Researcher: The target is the bacterial RsbT co-antagonist protein RsbRA, or a domain of it: MKLWDGVLALPMIGTLDSQRTQVVMESLLQRIVDTGSEIAIIDITSVPTVDTLVAQHLLKTVTAIRLMGADAIISGVRPQIAQTIVHLGLDLQGIVTKANLADALGLALKRTGLTVTQAMR

The starting antibody Fv is: VH: QVQLVESGGNVVQPGRSLRLSCTASGFLSSNDLIHWVRQAPDKGLEWVAIISVSGKFQFYADSVKGRFTISRDNSKDTLYLQMNSLRAEDTAVYYCAKLDISDYSPYGMDVWGQGTTVTVSS VL: DIQMTQSPSTLSASVGDRVTITCRASQSIYSALAWYQQKPGKAPKLLIYKASTLQSGVPSRFSGSGSGTEFTLTISGLQPDDFATYYCQQLYLGITFGQGTKVEIK

In silico complex, binder last:
């Protein structure tokens, strides 16, 4: 879902398994290529739990998105999900997470040179 | 343990096409990404293209987008770089290189092929 | 695009010297930086990844430091085998190489 010029958001809904996560992440990568988006937001607010395999797929996809030149933000990251990522021993440095979608949207607009007030009006 | 060998470099005229191959021996994991990197004579390194593990998605540097196509033949552990509409500035040694993303932070390109030379001149 | 600027472009040094090469990123790349050594007619060789981690088989006289926008490669006690061109590479957003630093014999 393209929100603004250069910003693509993907709200994820319901229970995720490894196979569904892979399909959705490949679709996101294709949409970034097709739209030329500079920032992708992956919102997991409506995902009740994130197991180890889903976390690994999300982080691998964030890495892939950045290697192709688009930034990636994960929103809806609760403290328990953040602890899961840390317990996996993953380097969170450089991976941008936000507690909610509104904060992620605000950061995305700032990085594209817009303010939330200018873009949302 | 993984080895990469490029082939297909040649001397061609501007506007022509050329296909490079990169053959992998040894085990490539699902966390390995293969890149093409080029180096013009007496110049630095320039990243060219990457292909996803599945082979479904390809990404290109702006300088080659629309002219080059990276692809994979899973039956032969071989990757290709199809180069169309070649220009003088495409003259370079072309390397394929492996990047490991196992820790979800790239490790760097730890395996490189020997390179294959492409010369575009009249 | 994140641009990577190396300095110096060329340096002259003697065996036994301590040399330092710097790499500056146009924006923060955190620690997503690699260093390569390349000799004439050869492919690049990975020395250091994640800014400071030594690749297996690389001599301990090589070390890397830095984070954010400023990074250094240090060679302590330069050896004859170390005369080469060195490249930094960012792997945070896209893939971009520095322009290279040639280390020459004095």
């Amino acid at each position: 879902m393209k929100l603004w010029d250069g910003v693509l958001a993907l709200p994820m809904i319901g229970t995720l398994d490894s196979q569904r996560t892979q399909v959705v992440m490949e679709s996101l990568l294709q949409r970034i290529v097709d739209t030329g988006s500079e920032i992708a937001i992956i919102d997991i607010t409506s995902v009740p739990t994130v197991d180890t395999l889903v976390a690994q797929h999300l982080l691998k996809t964030v890495t892939a998105i950045r290697l192709m030149g688009a930034d990636a933000i994960i929103s809806g990251v609760r403290p328990q999900i953040a602890q899961t990522i840390v317990h996996l021993g993953l380097d969170l440095q450089g991976i941008v997470t936000k507690a909610n979608l509104a904060d992620a949207l605000g950061l995305a607009l700032k990085r594209t040179g817009l303010t939330v007030t200018q873009a949302m009006r | 343990q993984v080895q990469l060998v490029e082939s297909g470099g040649n001397v061609v005229q501007p506007g022509r096409s050329l296909r490079l191959s990169c053959t992998a021996s040894g085990f490539l994991s699902s966390n390995d990404l293969i890149h093409w990197v080029r180096q013009a004579p007496d110049k630095g390194l320039e990243w060219v293209a990457i292909i996803s593990v599945s082979g479904k998605f390809q990404f290109y540097a702006d300088s080659v987008k629309g002219r080059f196509t990276i692809s994979r033949d899973n039956s032969k552990d071989t990757l290709y770089l199809q180069m169309n509409s070649l220009r003088a500035e495409d003259t370079a040694v072309y390397y394929c290189a492996k990047l490991d993303i196992s820790d979800y932070s790239p490790y760097g390109m730890d395996v490189w092929g020997q390179g294959t030379t492409v010369t575009v001149s009249s | 695009d994140i641009q990577m600027t190396q300095s110096p472009s060329t340096l002259s040094a003697s065996v036994g010297d301590r040399v330092t090469i710097t790499c500056r990123a146009s924006q923060s790349i955190y620690s997503a930086l690699a260093w390569y050594q390349q000799k004439p007619g050869k492919a690049p060789k990975l020395l250091i990844y994640k800014a400071s981690t030594l690749q297996s088989g690389v001599p301990s006289r090589f070390s890397g430091s830095g984070s954010g926008t400023e990074f250094t490669l240090t060679i302590s006690g330069l050896q004859p085998d170390d005369f080469a061109t060195y490249y930094c590479q960012q792997l945070y957003l896209g893939i971009t190489f520095g322009q290279g630093t040639k280390v020459e014999i004095k």

Where does it sit?

Modeller: Against a helical surface that includes Leu59, Lys60, Thr63, Arg66, Leu67 and Met68, and against the neighbouring loop from Leu90 to Ile95. These structures and binding effects are model predictions, so experiments might show something different. H: and L: mark the antibody's heavy and light chains, each numbered sequentially, and residues without a prefix belong to the target.

Researcher: What happens with aspartate in place of L:Tyr30, in CDR-L1?

Modeller: The tyrosine rests against Gln93 and Gly94. Predicted binding is weaker with the substitution. Aspartate only grazes Gly94, and L:Tyr92 loses its packing and hydrogen bond there too. The ring probably both covers the target loop and steadies its neighbour.

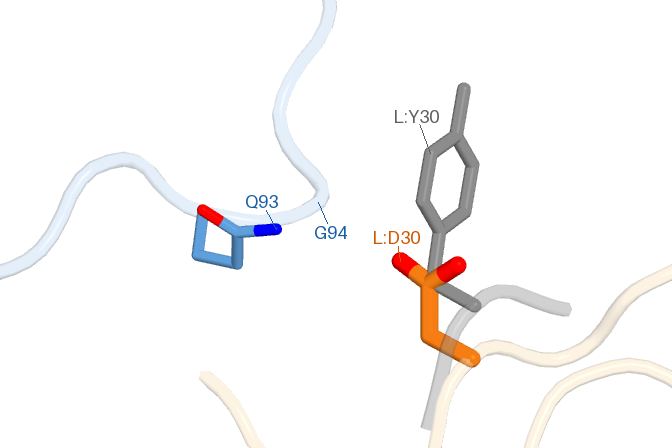
Aspartate in place of L:Tyr30 near Gln93 and Gly94, with the old side chain gray, the new one orange and target residues blue. Throughout, dashed lines are the polar contacts of just the one model drawn; the discussion ignores those that don't recur across predictions.

Researcher: And proline in place of H:Tyr104, in CDR-H3?

Modeller: This tyrosine lies against Gln56, Leu59, Lys60 and Leu90, with a backbone hydrogen bond to Thr63. The mutant ranks higher and becomes the parent sequence. Proline nestles against Leu59, Leu90 and Ile95, and its backbone bonds to Arg66 as well as Thr63. Elsewhere, H:Asn31 now packs against Lys60 and H:Ser105 against Asp91. A compact, nonpolar ring seems to suit this hydrophobic patch, and it may also stiffen the antibody loop.

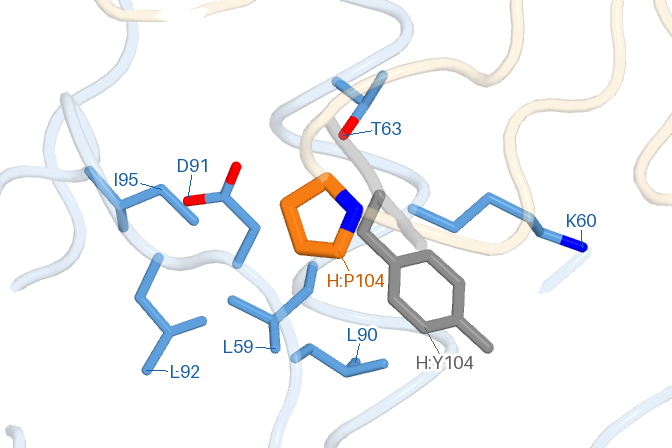
Proline in place of H:Tyr104, with Leu59, Lys60, Thr63, Leu90 and Ile95 among the surrounding residues.

Researcher: Next door, what about arginine in place of H:Ser105?

Modeller: Serine touches Asp91, and replacing it with arginine weakens predicted binding. Arginine still lies against Asp91, but no salt bridge forms despite the opposite charges. The long, flexible side chain may be poorly placed to pair with so close a neighbour.

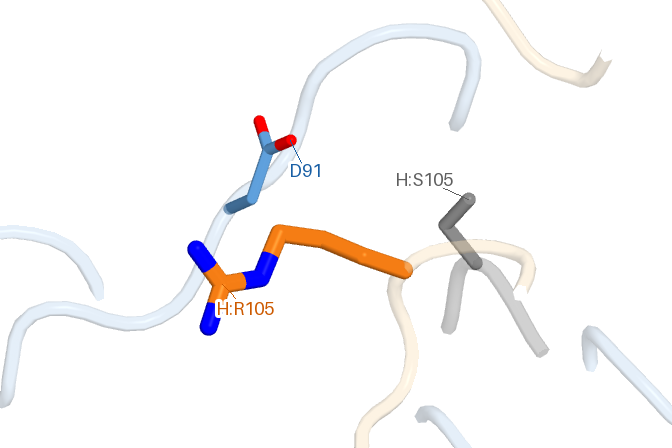
Arginine in place of H:Ser105, beside Asp91.

Researcher: How does asparagine fare in place of H:Leu33, in CDR-H1?

Modeller: The leucine makes only glancing contact with Leu67. This mutant ranks far lower, and its position on the target cannot be predicted reliably. So small a contact hardly explains the drop. Leucine may instead support the antibody's own loops in a way that polar asparagine cannot.

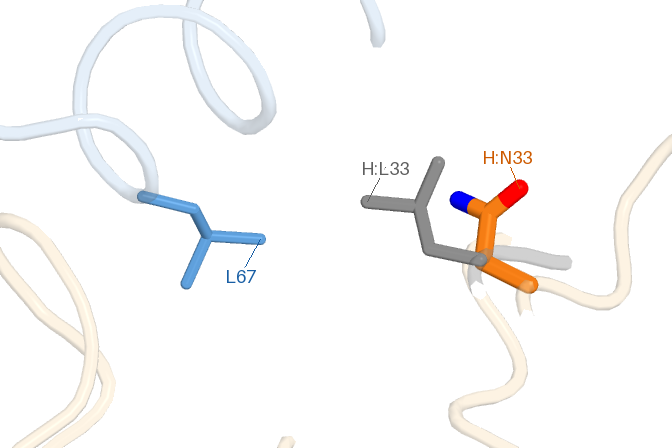
Asparagine in place of H:Leu33 near Leu67, with the mutant laid onto the parent's pose.

Researcher: What about threonine in place of L:Gly94, in CDR-L3?

Modeller: That glycine shares a backbone-to-backbone hydrogen bond with Arg66. Predicted binding is much weaker, and no dependable pose emerges. Glycine allows close approach and unusual backbone angles, so a branched side chain could crowd the target or distort the turn.

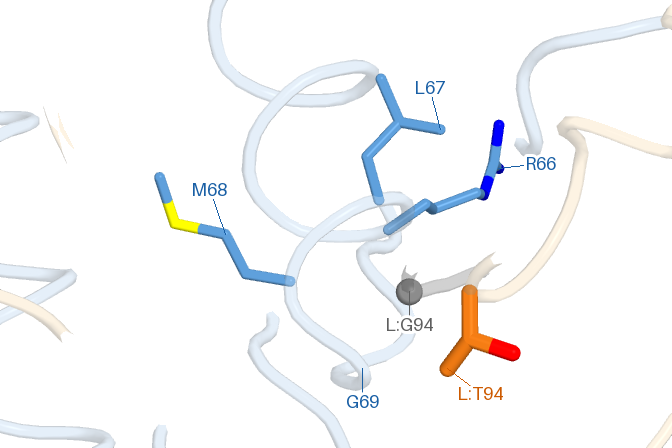
Threonine in place of L:Gly94, with Arg66, Leu67, Met68 and Gly69.

Researcher: Suppose we put phenylalanine in place of H:Ser105.

Modeller: The parent sequence still has serine there, against Asp91, and the mutant ranks below it. The ring lies against Gln93 instead. H:Pro104 loses contact with Leu90, and both it and L:Tyr92 lose their backbone hydrogen bonds to Arg66. As with arginine, bulk appears unwelcome, here unsettling the neighbours.

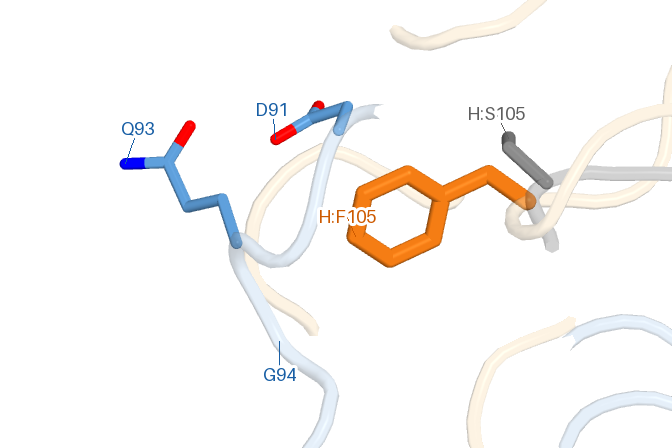
Phenylalanine in place of H:Ser105, with Asp91, Gln93 and Gly94.

Researcher: What does glutamate do in place of L:Leu91?

Modeller: This CDR-L3 leucine packs against Leu67. The substitution ranks far lower and leaves the placement of the antibody uncertain. The likely cost is that of burying a charge where two hydrophobic side chains meet.

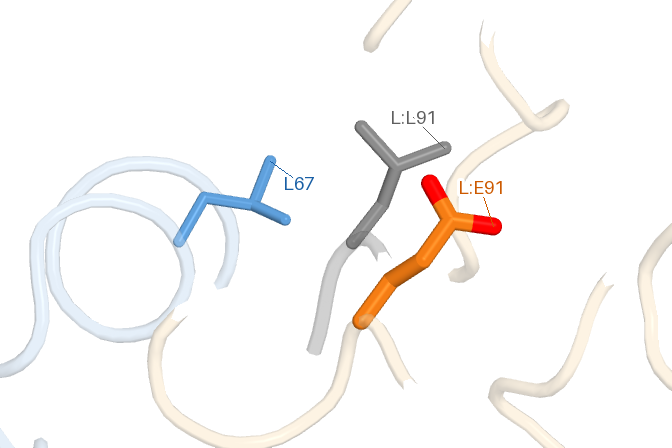
Glutamate in place of L:Leu91, beside Leu67.

Researcher: And phenylalanine in place of L:Tyr92?

Modeller: The tyrosine contacts Arg66 and Gly94. Its backbone hydrogen-bonds to Arg66, and its hydroxyl to the backbone of Gly94. Predicted binding becomes much weaker. Phenylalanine keeps the packing and the Arg66 bond, but has no hydroxyl to offer Gly94. That points to the hydroxyl as an important anchor on the target loop.

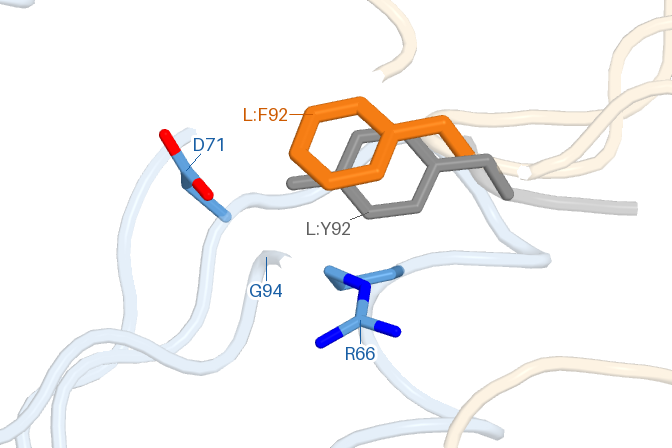
Phenylalanine in place of L:Tyr92, with Arg66, Asp71 and Gly94.

Researcher: How about asparagine in place of H:Ser105?

Modeller: The serine touches Asp91 without bonding to it. Predicted binding is stronger with asparagine, so this mutant is the new parent sequence, keeping H:Pro104. The amide adds a hydrogen bond to Asp91, and H:Asp103 now packs against that residue too, although H:Asn31 loses its packing on Lys60. Asparagine seems long enough to make the bond while avoiding the bulk of arginine or phenylalanine.

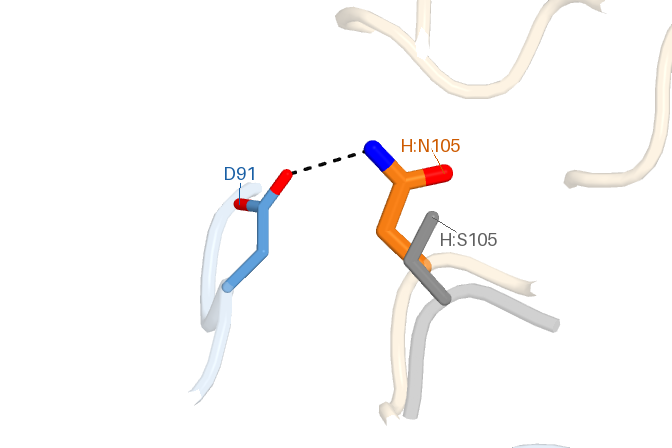
Asparagine in place of H:Ser105, beside Asp91.

Researcher: What follows from isoleucine in place of H:Asp103?

Modeller: The aspartate sits against Leu90 and Asp91 and hydrogen-bonds to the backbone of Asp91. The mutant falls far down the ranking. Isoleucine merely brushes Thr63, while H:Pro104 loses its packing on Leu90 and H:Asn105 its packing on Asp91. The aspartate's hydrogen bond probably holds this stretch of CDR-H3 against the target, which a nonpolar side chain cannot do in the same way.

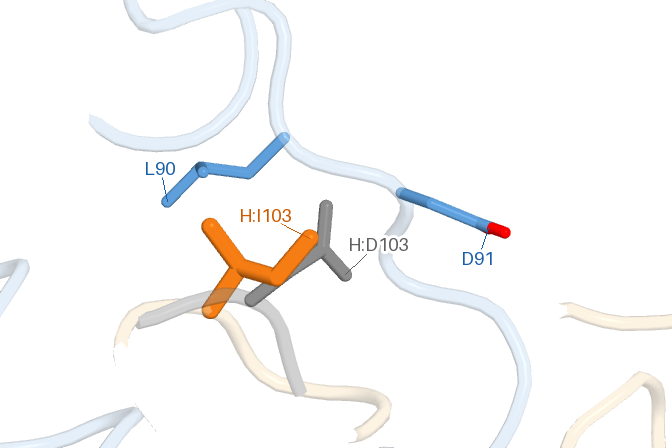
Isoleucine in place of H:Asp103, with Leu90 and Asp91.

Researcher: In CDR-H2, what about tyrosine in place of H:Phe59?

Modeller: The phenylalanine rests on Met68. Predicted binding is about the same, and the parent sequence stays as it is. Tyrosine preserves the packing and adds a hydrogen bond to the backbone of Met68. That bond may only repay the cost of taking the partners away from water.

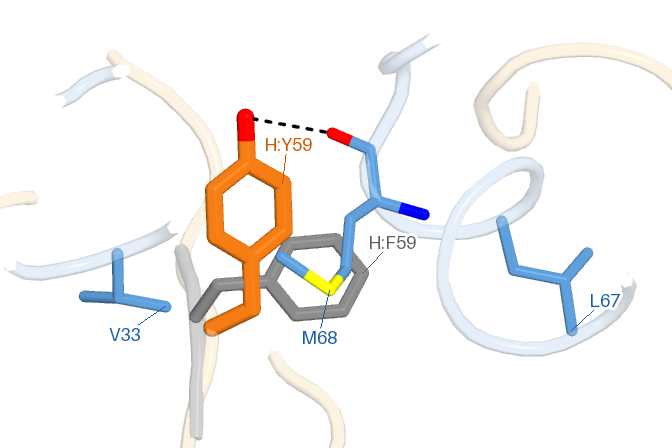
Tyrosine in place of H:Phe59, with Val33, Leu67 and Met68.

Researcher: And lysine in place of L:Leu93, in CDR-L3?

Modeller: Leucine lies along Arg66, Gly69 and Ala70. This mutant ranks higher and takes over as the parent sequence. Lysine keeps the contacts with Gly69 and Ala70 and forms a salt bridge with Asp71. The charge pair apparently outweighs the loss of packing on Arg66 and of a hydrogen bond between L:Ser31 and Gln93.

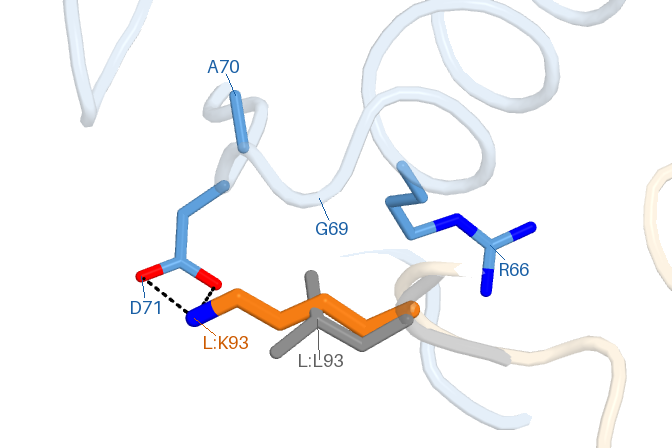
Lysine in place of L:Leu93, with Arg66, Gly69, Ala70 and Asp71.

Researcher: With H:Asn105 and L:Lys93 present, what does tyrosine do in place of H:Pro104?

Modeller: Proline here contacts Leu59, Leu90 and Ile95, with a backbone bond to Arg66. Restoring tyrosine gives weaker predicted binding. It covers the same hydrophobic residues and reaches Asp91, but its backbone bonds to Thr63 instead. H:Asp103 loses its Leu90 contact and its bond to Asp91, and H:Ile101 comes away from Lys60. The larger ring seems to gain contact at its neighbours' expense.

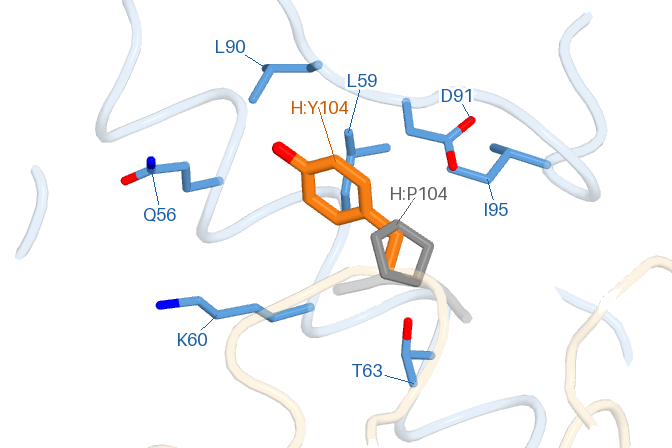
Tyrosine in place of H:Pro104, with Leu59, Lys60, Thr63, Leu90, Asp91 and Ile95 among the residues shown.

Researcher: And glutamine in place of H:Pro104?

Modeller: Against the same proline, with its hydrophobic contacts and Arg66 bond, glutamine ranks lower. It touches Leu59, Leu90 and Asp91 but misses Ile95, and its backbone also bonds to Thr63 rather than Arg66. H:Asp103 again loses its Leu90 contact and Asp91 bond, and H:Asn105 stops packing against Asp91. Since such different replacements disturb the same neighbour, proline's advantage probably lies in the loop shape it enforces.

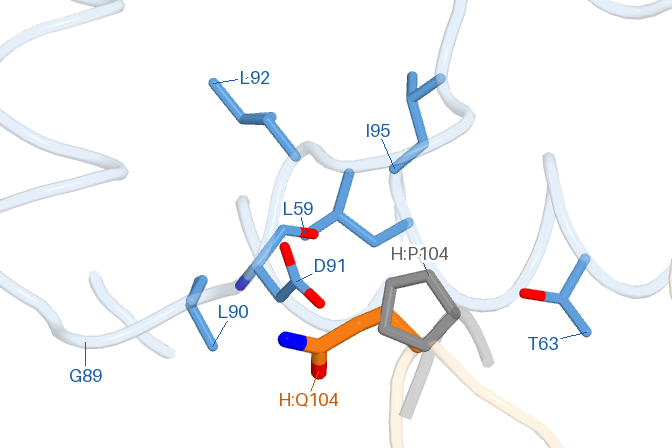
Glutamine in place of H:Pro104, with Leu59, Thr63, Leu90, Asp91 and Ile95 among the nearby residues.

Researcher: Which design comes out best overall?

Modeller: The one carrying H:Pro104, H:Asn105 and L:Lys93. It ranks far above the starting antibody, and its interface is predicted with confidence. Its sequence is: VH: QVQLVESGGNVVQPGRSLRLSCTASGFLSSNDLIHWVRQAPDKGLEWVAIISVSGKFQFYADSVKGRFTISRDNSKDTLYLQMNSLRAEDTAVYYCAKLDISDPNPYGMDVWGQGTTVTVSS VL: DIQMTQSPSTLSASVGDRVTITCRASQSIYSALAWYQQKPGKAPKLLIYKASTLQSGVPSRFSGSGSGTEFTLTISGLQPDDFATYYCQQLYKGITFGQGTKVEIK

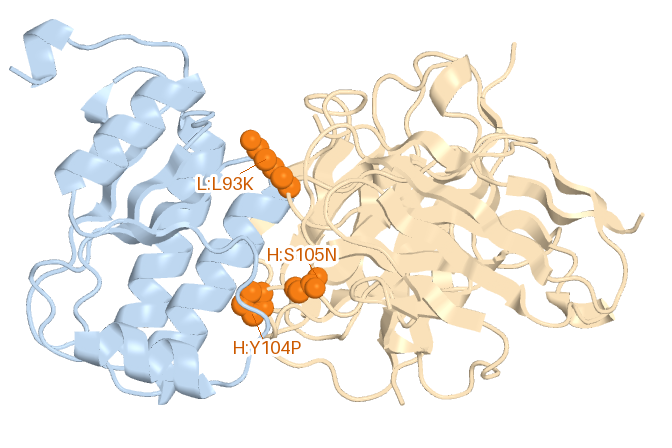
The whole final complex, with the target pale blue, the antibody pale orange and the side chains that differ from the start as orange spheres.

Researcher: So what does this target want from a binder?

Modeller: The predictions favor a CDR-H3 that fits closely against the target loop. That means rigid H:Pro104 on Leu59, Leu90 and Ile95, flanked by the short polar side chains of H:Asp103 and H:Asn105, both bonding to Asp91. Aspartate is preferred to isoleucine even with the like charge of Asp91 nearby.

In the light chain, they favor hydrophobic L:Leu91 against Leu67, the hydroxyl of L:Tyr92 on the Gly94 backbone, positive L:Lys93 facing Asp71, and L:Gly94 close against Arg66. The ring of L:Tyr30 covers Gln93 and Gly94, while either phenylalanine or tyrosine serves at H:59, over Met68.

They disfavor bulk at H:105, replacing the proline at H:104, a branched side chain at L:94, and acidic residues at L:30 or L:91. They also argue against making H:Leu33 polar, little as it touches the target.